Interviewer: The target is a DUF4393 domain-containing protein, with this sequence: MSESLLLSAAAGAASSFLTRAFEGPFKSLDDLWYTHFGYKTAIAKAEREAHIESYKKEIIAELKKIKPENYQKPKLNIVGPALEASKYYIEETELKKMFAKLIAAASDKTKNTFTHPAFVEIIKQMNSNDAKLFYLLPSYGPLVDYKLIHKDNPQIHTDFATEVYLSQTIPDYSKENSLSINNLARLNIISFEKMMSGDGVLDYSPYDKIPLYFIAQLQYTQNPNLYSSLSLQKYYYNFTSLGKIFKSICI

The starting binder is: SELERAENYLEDFLELDDILTQLRKRPSTAYQAEKAQQLIEEAEEIVEEAEELEEGSEEQKELVEEAMEKFEEVTELIKEMIEKLMEEAAAS

Predicted starting complex, target first:
């Protein structure tokens, strides 16, 4: 489907503004991805072209959500970098959606205060699991580190598992999820907080009932010359101000 | 996906092989350790078979559920071994 046809379909719910504003950027998108990947096999080329077409449709779908009176000329300092970055993520469904939402926000004058160029760089440093997990996370939630305490020096520990998040929607441990929690913190989307006094709101009851806990217990009980105990260090995360805004724009 | 969930569990249990091999050498835990290793090997074969099936198919879901049941059984064997190890430590 040509760029003009896709934009005309969007214009059925939006003004001719979208047709004019995005014809150039979609053409540039085709050129960027062709130049970057132009020597692939015929099969790889066909698959890539299908992904590009799907991505353009996702962008149009997000643009259709904007009330016509709120359209603005796209902020090129966001749209340009987002399209340039997208060439590396054509097969990453969640990340494509995030870029599409960001590009649409760049065309929505009601979102000018919140649509930050830094969001392109944040998406570039995420993988699909980071995006899926962040979609599911509440604005704050429990975290636990599983620590094997050394027998000869209780000030020394071996981390058995870190940044473990459990909830009713995510009832099981995953190394991939723990890596995603770590990356979201590194990106300053969330921040880790110490348990202060007397807060019983967070549910830590699952953490000694999952297989991970019993595997950690077996590790220390079968090796008592190295380890004296298993310590579950409780803490939690909060969304940062940046994380809240990023979620509102890109998720 | 449910398959990814089972794959994550399998990864954790496969890392137990050295520990389970040592526990097979102890009379008090030998039965449980051997059975745990057998169940983990069976679950590995089931997960590998599930990986060859169409994503989201009913056949794949059935295999994933079977693997998860074996992981639950391994967890119960681990609890039994922990109890026996703690009893031995208390007696010595």
């Amino acid at each position: 489907m040509s760029e003009s046809l896709l934009l005309s379909a969007a214009a059925g719910a939006a003004s001719s503004f979208l047709t004019r504003a995005f014809e150039g950027p979609f053409k540039s998108l085709d050129d960027l991805w062709y130049t970057h990947f132009g020597y692939k096999t015929a099969i790889a080329k066909a698959e890539r072209e299908a992904h590009i077409e799907s991505y353009k449709k996702e962008i149009i779908a997000e643009l259709k959500k904007i009330k016509p009176e709120n359209y603005q000329k796209p902020k090129l300092n966001i749209v340009g970098p987002a399209l340039e970055a997208s060439k590396y993520y054509i097969e990453e469904t969640e990340l494509k959606k995030m870029f599409a939402k960001l590009i649409a926000a760049a065309s929505d004058k009601t979102k000018n205060t919140f649509t930050h160029p830094a969001f392109v760089e944040i998406i570039k440093q995420m993988n699909s699991n980071d995006a899926k997990l962040f979609y599911l996370l509440p604005s704050y939630g429990p975290l636990v580190d599983y620590k094997l305490i050394h027998k000869d020096n209780p000030q020394i520990h071996t981390d058995f598992a870190t940044e473990v998040y459990l909830s009713q929607t995510i009832p099981d441990y995953s190394k991939e999820n723990s890596l995603s929690i770590n990356n979201l913190a590194r990106l300053n989307i969330i921040s880790f907080e110490k348990m202060m006094s007397g807060d019983g709101v967070l549910d830590y009851s699952p953490y000694d009932k999952i297989p991970l806990y019993f595997i950690a217990q077996l590790q220390y009980t079968q090796n008592p010359n190295l380890y004296s105990s298993l310590s579950l260090q409780k803490y939690y995360y909060n969304f940062t101000s940046l994380g809240k805004i990023f979620k509102s724009i890109c998720i | 996906s449910e398959l990814e969930r089972a794959e994550n569990y399998l990864e954790d249990f496969l890392e137990l092989d050295d520990i389970l091999t040592q526990l097979r050498k102890r009379p008090s835990t030998a039965y449980q350790a051997e059975k745990a290793q057998q169940l983990i090997e069976e679950a590995e074969e089931i997960v590998e078979e599930a990986e060859e099936l169409e994503e989201g198919s009913e056949e794949q879901k059935e295999l994933v559920e079977e693997a998860m049941e074996k992981f639950e059984e391994v967890t119960e064997l681990i609890k039994e071994m922990i109890e026996k190890l703690m009893e031995e430590a208390a007696a010595s």

Designer: Every structure and effect described here is computed by a model, not measured.

Interviewer: What happens with the binder mutations Y9→K, F13→Y and L85→A?

Designer: Predicted binding is far weaker, so the starting design stays as the reference. K9 forms a salt bridge with target D172, replacing the tyrosine's hydrogen bond there and its packing against target P211. Y13 keeps target I215 but also loses P211, and the small A85 leaves target T221 and only grazes Q222. Lost packing is a plausible cause, though no single mutation can be blamed.

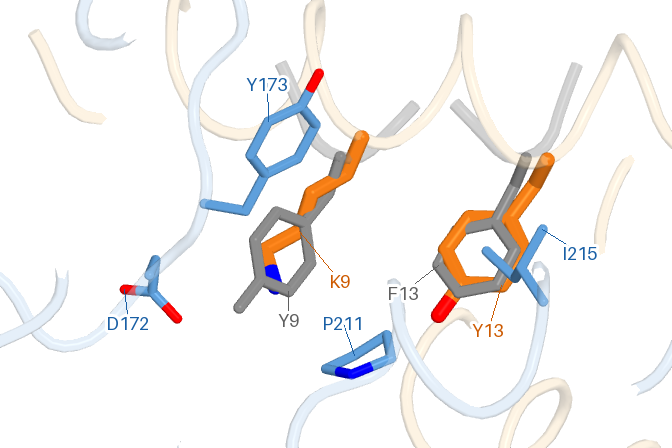
Binder mutations Y9→K and F13→Y, with old side chains in gray, new ones in orange, and target D172, Y173, P211 and I215 in blue. Here and below, any dashes link polar atoms that lie close in one sampled model; the text counts only contacts that most of the models share.

Interviewer: What about D12→T, in the binder's first helix?

Designer: It is predicted to improve binding, and this mutant becomes the reference. The aspartate rests against target Y173, whereas threonine only brushes Y173 and I215. Such light contact hardly explains the gain. Removing a charge beside these largely nonpolar side chains may help.

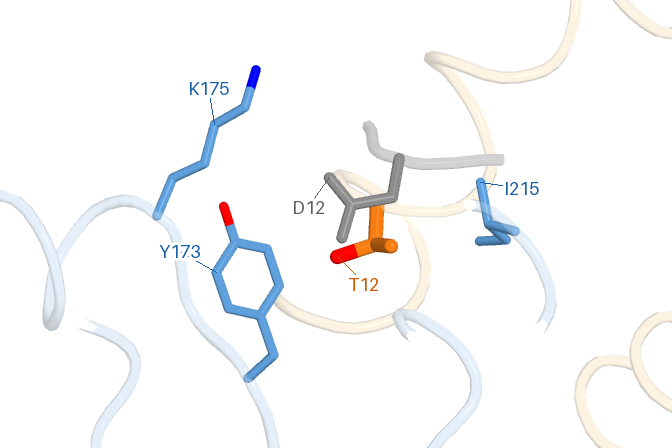
Binder mutation D12→T beside target Y173, K175 and I215.

Interviewer: With T12 in place, how do L16→V, I19→M and L85→F fare?

Designer: The mutant ranks about level with the reference, which stays. V16 still meets target I215, and M19 covers target L218, Q219 and Q222 as isoleucine does. F85 adds target L218 to its contacts with T221 and Q222. These sites seem to accept hydrophobic side chains of different shapes.

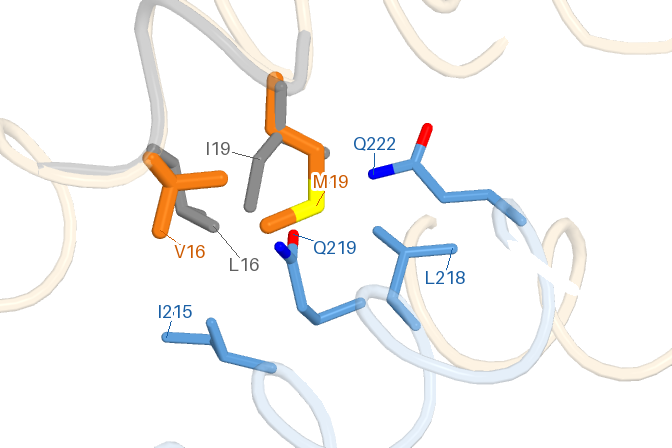
Binder mutations I19→M and L16→V with target I215, L218, Q219 and Q222.

Interviewer: And E15→A, L16→V and L85→M?

Designer: Predicted binding hardly moves, and none is kept. Alanine removes the salt bridge to target K175, while V16 and M85 retain the partners of the leucines they replace. Binder M81 and I82 also lose touch with target L218 and F214, respectively. The salt bridge appears dispensable, at least in this combination.

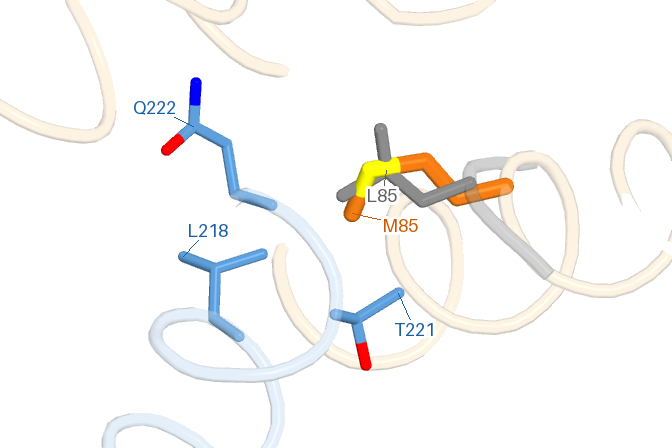
Binder mutation L85→M near target L218, T221 and Q222.

Interviewer: What comes of Y9→A, T12→I and I19→H, all in the first helix?

Designer: The modelled interaction is about as strong as before, so the reference stands. A9 gives up target D172 and P211, I12 settles against target Y173, and H19 trades packing against target L218 for hydrogen bonds to Q222. Gains may offset losses, or the binder's Y9 may matter less than its contacts suggest.

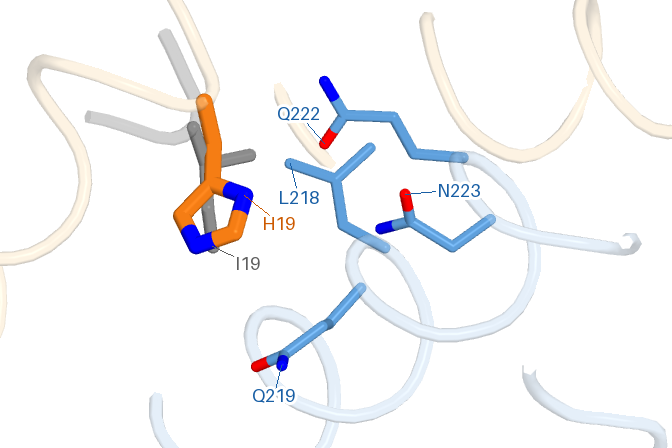
Binder mutation I19→H with target L218, Q219, Q222 and N223.

Interviewer: What does T75→Y do in the binder's third helix?

Designer: This mutant ranks far lower and is dropped. Threonine touches target F214, and tyrosine extends that contact to I210 and P211. Elsewhere, however, binder I19 loses target Q222 and binder M81 loses target L218. The bulky ring may shift how the helices sit, making local contacts at the expense of the overall fit.

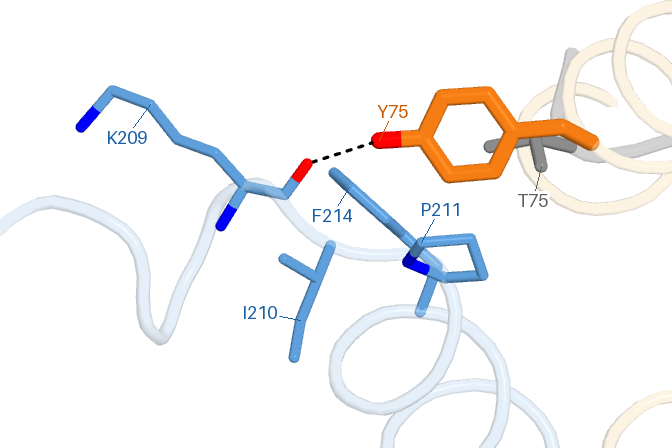
Binder mutation T75→Y beside target I210, P211 and F214.

Interviewer: How about L85→I, farther along that helix?

Designer: Predicted binding is essentially unchanged, and leucine stays. Isoleucine holds on to target T221 but no longer reaches Q222, which suggests that this particular contact with Q222 contributes little.

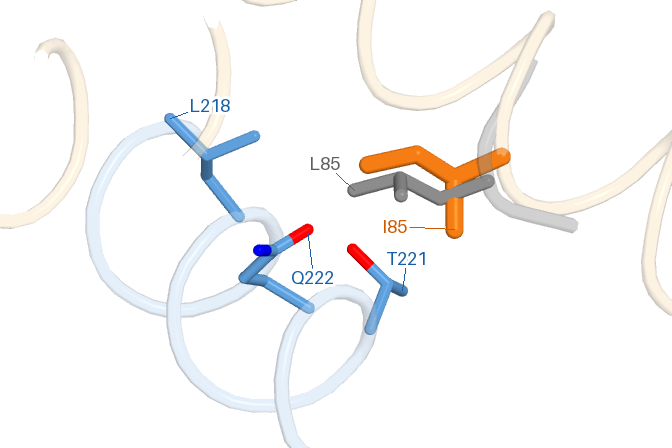
Binder mutation L85→I with target L218, T221 and Q222.

Interviewer: And L23→M, toward the end of the first helix?

Designer: By the model, it is about as likely to bind, so it is not carried forward. The longer, more flexible methionine keeps leucine's contact with target L218 and also reaches Q222, with no evident benefit.

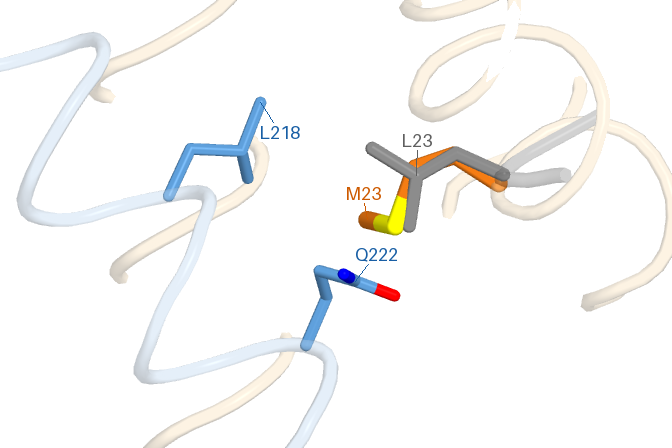
Binder mutation L23→M next to target L218 and Q222.

Interviewer: What is the effect of E11→S?

Designer: The ranking is much the same, and the reference keeps E11. This first-helix glutamate only skims target K175, and serine has no lasting contact with the target. Opposite charges that meet so loosely probably add little.

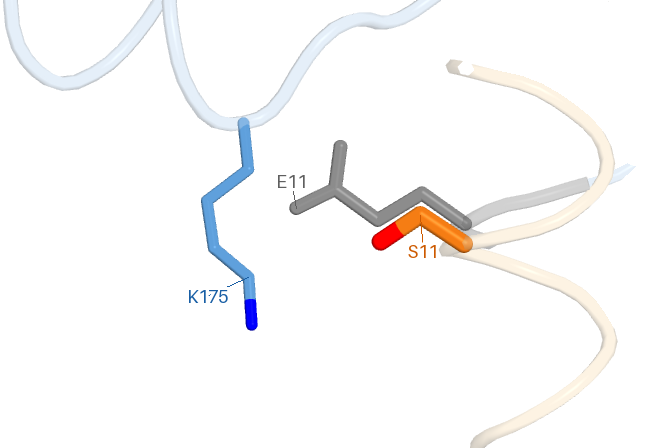
Binder mutation E11→S near target K175.

Interviewer: What about F13→Y, T75→V and I78→V together?

Designer: They are predicted to impair binding and are set aside. Y13 still lies against target P211 and I215, V75 keeps target F214 and adds P211, and V78 retains target F214 and L218. The contacts do not explain the drop. F13→Y also appears in the first mutant, which casts suspicion on its added hydroxyl, but neither mutant isolates it.

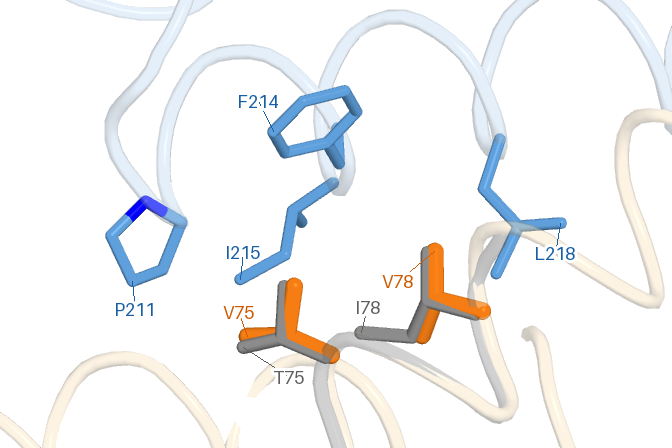
Binder mutations I78→V and T75→V with target P211, F214, I215 and L218.

Interviewer: How does the binder respond to L20→F, L23→V and I78→T?

Designer: The modelled interaction holds about steady, leaving the reference as it is. L20 has no consistent target partner, but phenylalanine reaches target I215 and L218. V23 adds target Q222 as binder I19 loses it, and T78 keeps target F214 and L218 while adding I215. The new ring might compensate for a smaller, more polar residue at 78, though their effects cannot be separated.

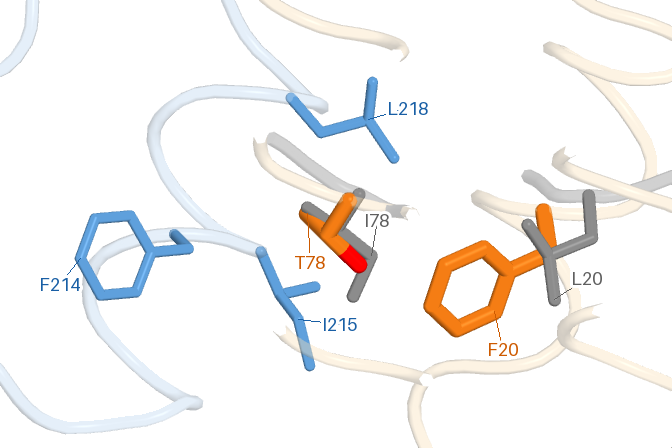
Binder mutations I78→T and L20→F beside target F214, I215 and L218.

Interviewer: And F13→I alone?

Designer: Predicted binding is weaker, so F13 stays. From the first helix, the phenylalanine ring spans target P211 and I215, while isoleucine loses P211 and scarcely reaches I215. Binder M81 also loses target L218. Being hydrophobic is apparently not enough here, and the reach and flat face of the ring probably matter.

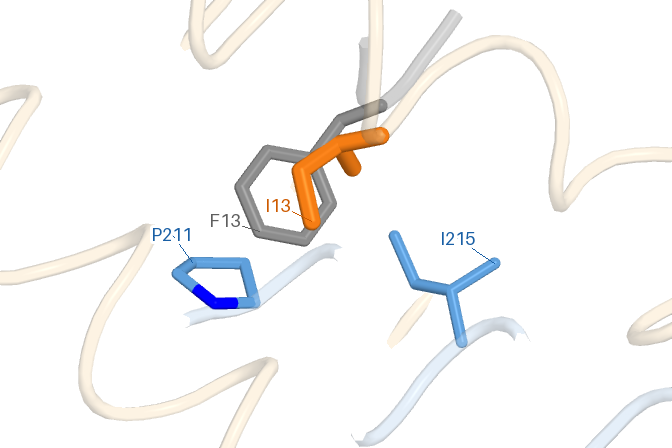
Binder mutation F13→I with target P211 and I215.

Interviewer: What happens with I78→Y?

Designer: The model makes this mutant less likely to bind, and it is discarded. Isoleucine, in the third helix, sits against target F214 and L218. Tyrosine keeps L218 but exchanges F214 for I215, and binder I19 loses target Q222. The ring may be too large to fit beside F214, a contact that the smaller valine and threonine both preserve.

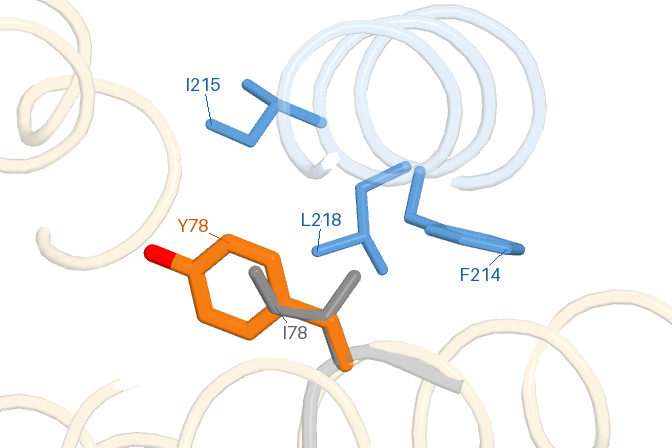
Binder mutation I78→Y among target F214, I215 and L218.

Interviewer: What do E15→D, L23→V and M86→K give?

Designer: The modelled interaction gets stronger, and all three join T12 in the new reference. D15 maintains the salt bridge to target K175 with a shorter side chain. V23 touches target Q222 as well as L218, and K86 lies against target T221, as methionine does. These modest differences offer no clear explanation. V23 also appears in an earlier mutant that ranks level, and the gain can be credited only to the set.

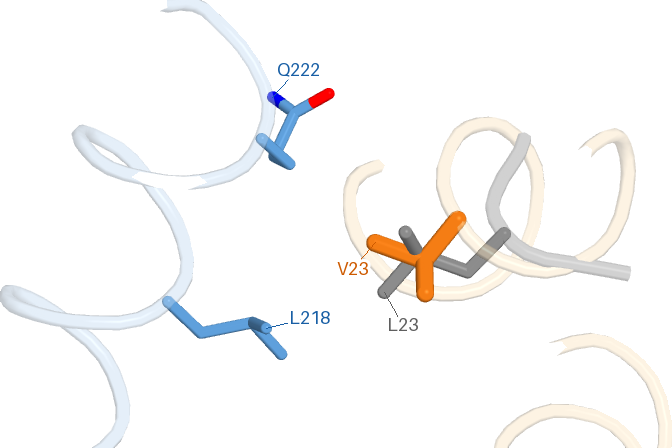
Binder mutation L23→V beside target L218 and Q222.

Interviewer: On that reference, what does I19→L do?

Designer: It makes no real difference to predicted binding, so isoleucine remains. Leucine keeps target L218 and Q219 and adds Q222, which also gains contacts from binder Q22 and R26. Once again, extra contact with target Q222 does not by itself lift the ranking.

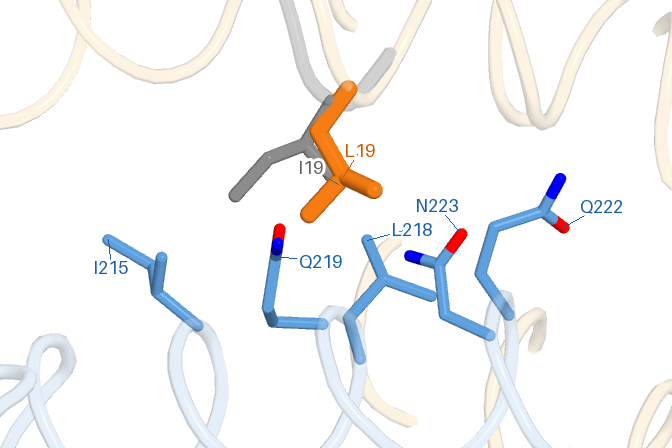
Binder mutation I19→L with target L218, Q219 and Q222.

Interviewer: And I82→L, in the third helix?

Designer: That mutant ranks lower and is not kept. Leucine meets the same target residues, F214, Q217 and L218, but binder L85 loses target Q222 and binder K86 loses target T221. Moving the side chain's branch point may nudge the end of the helix away from the target.

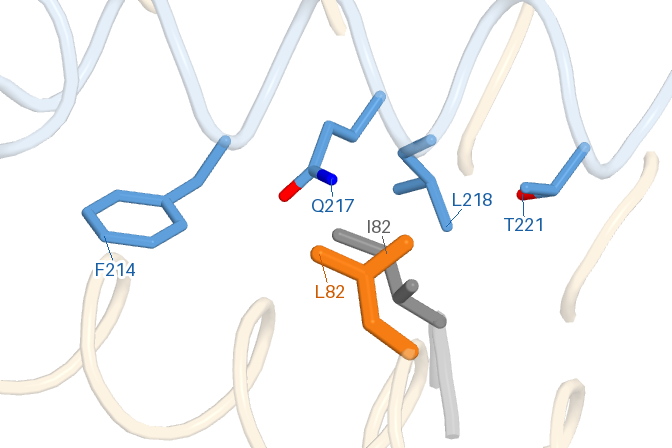
Binder mutation I82→L near target F214, Q217, L218 and T221.

Interviewer: Which design ranks highest overall?

Designer: The one carrying D12→T, E15→D, L23→V and M86→K, whose predicted binding is stronger than the starting design's. Its sequence is: SELERAENYLETFLDLDDILTQVRKRPSTAYQAEKAQQLIEEAEEIVEEAEELEEGSEEQKELVEEAMEKFEEVTELIKEMIEKLKEEAAAS

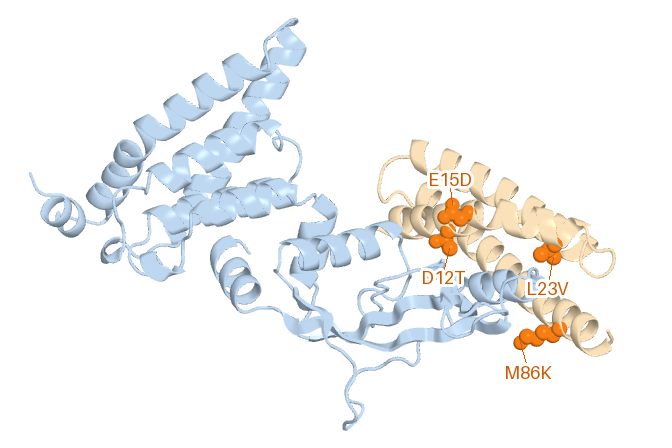
The final complex, with the target in pale blue, the binder in pale orange and the side chains that differ from the start as orange spheres.

Interviewer: So what does this target want from a binder?

Designer: The predictions favor two helices fitted closely against the target's nonpolar P211, F214, I215 and L218. On the binder, that means phenylalanine at 13, a compact residue such as threonine at 75, and isoleucine at 78 and 82. A single mutation at each of these positions weakens predicted binding. The model also prefers threonine to aspartate at 12, and favors D15, V23 and K86 as a group.

Binder positions 16, 19, 23 and 85 appear more forgiving, accepting other hydrophobic side chains, and the polar contacts from 9, 11 and 15 seem less critical. The changes to avoid, by these predictions, are tyrosine at 75 or 78, isoleucine and possibly tyrosine at 13, and leucine at 82. Around target F214, the shape of a side chain seems to matter more than how many neighbors it touches.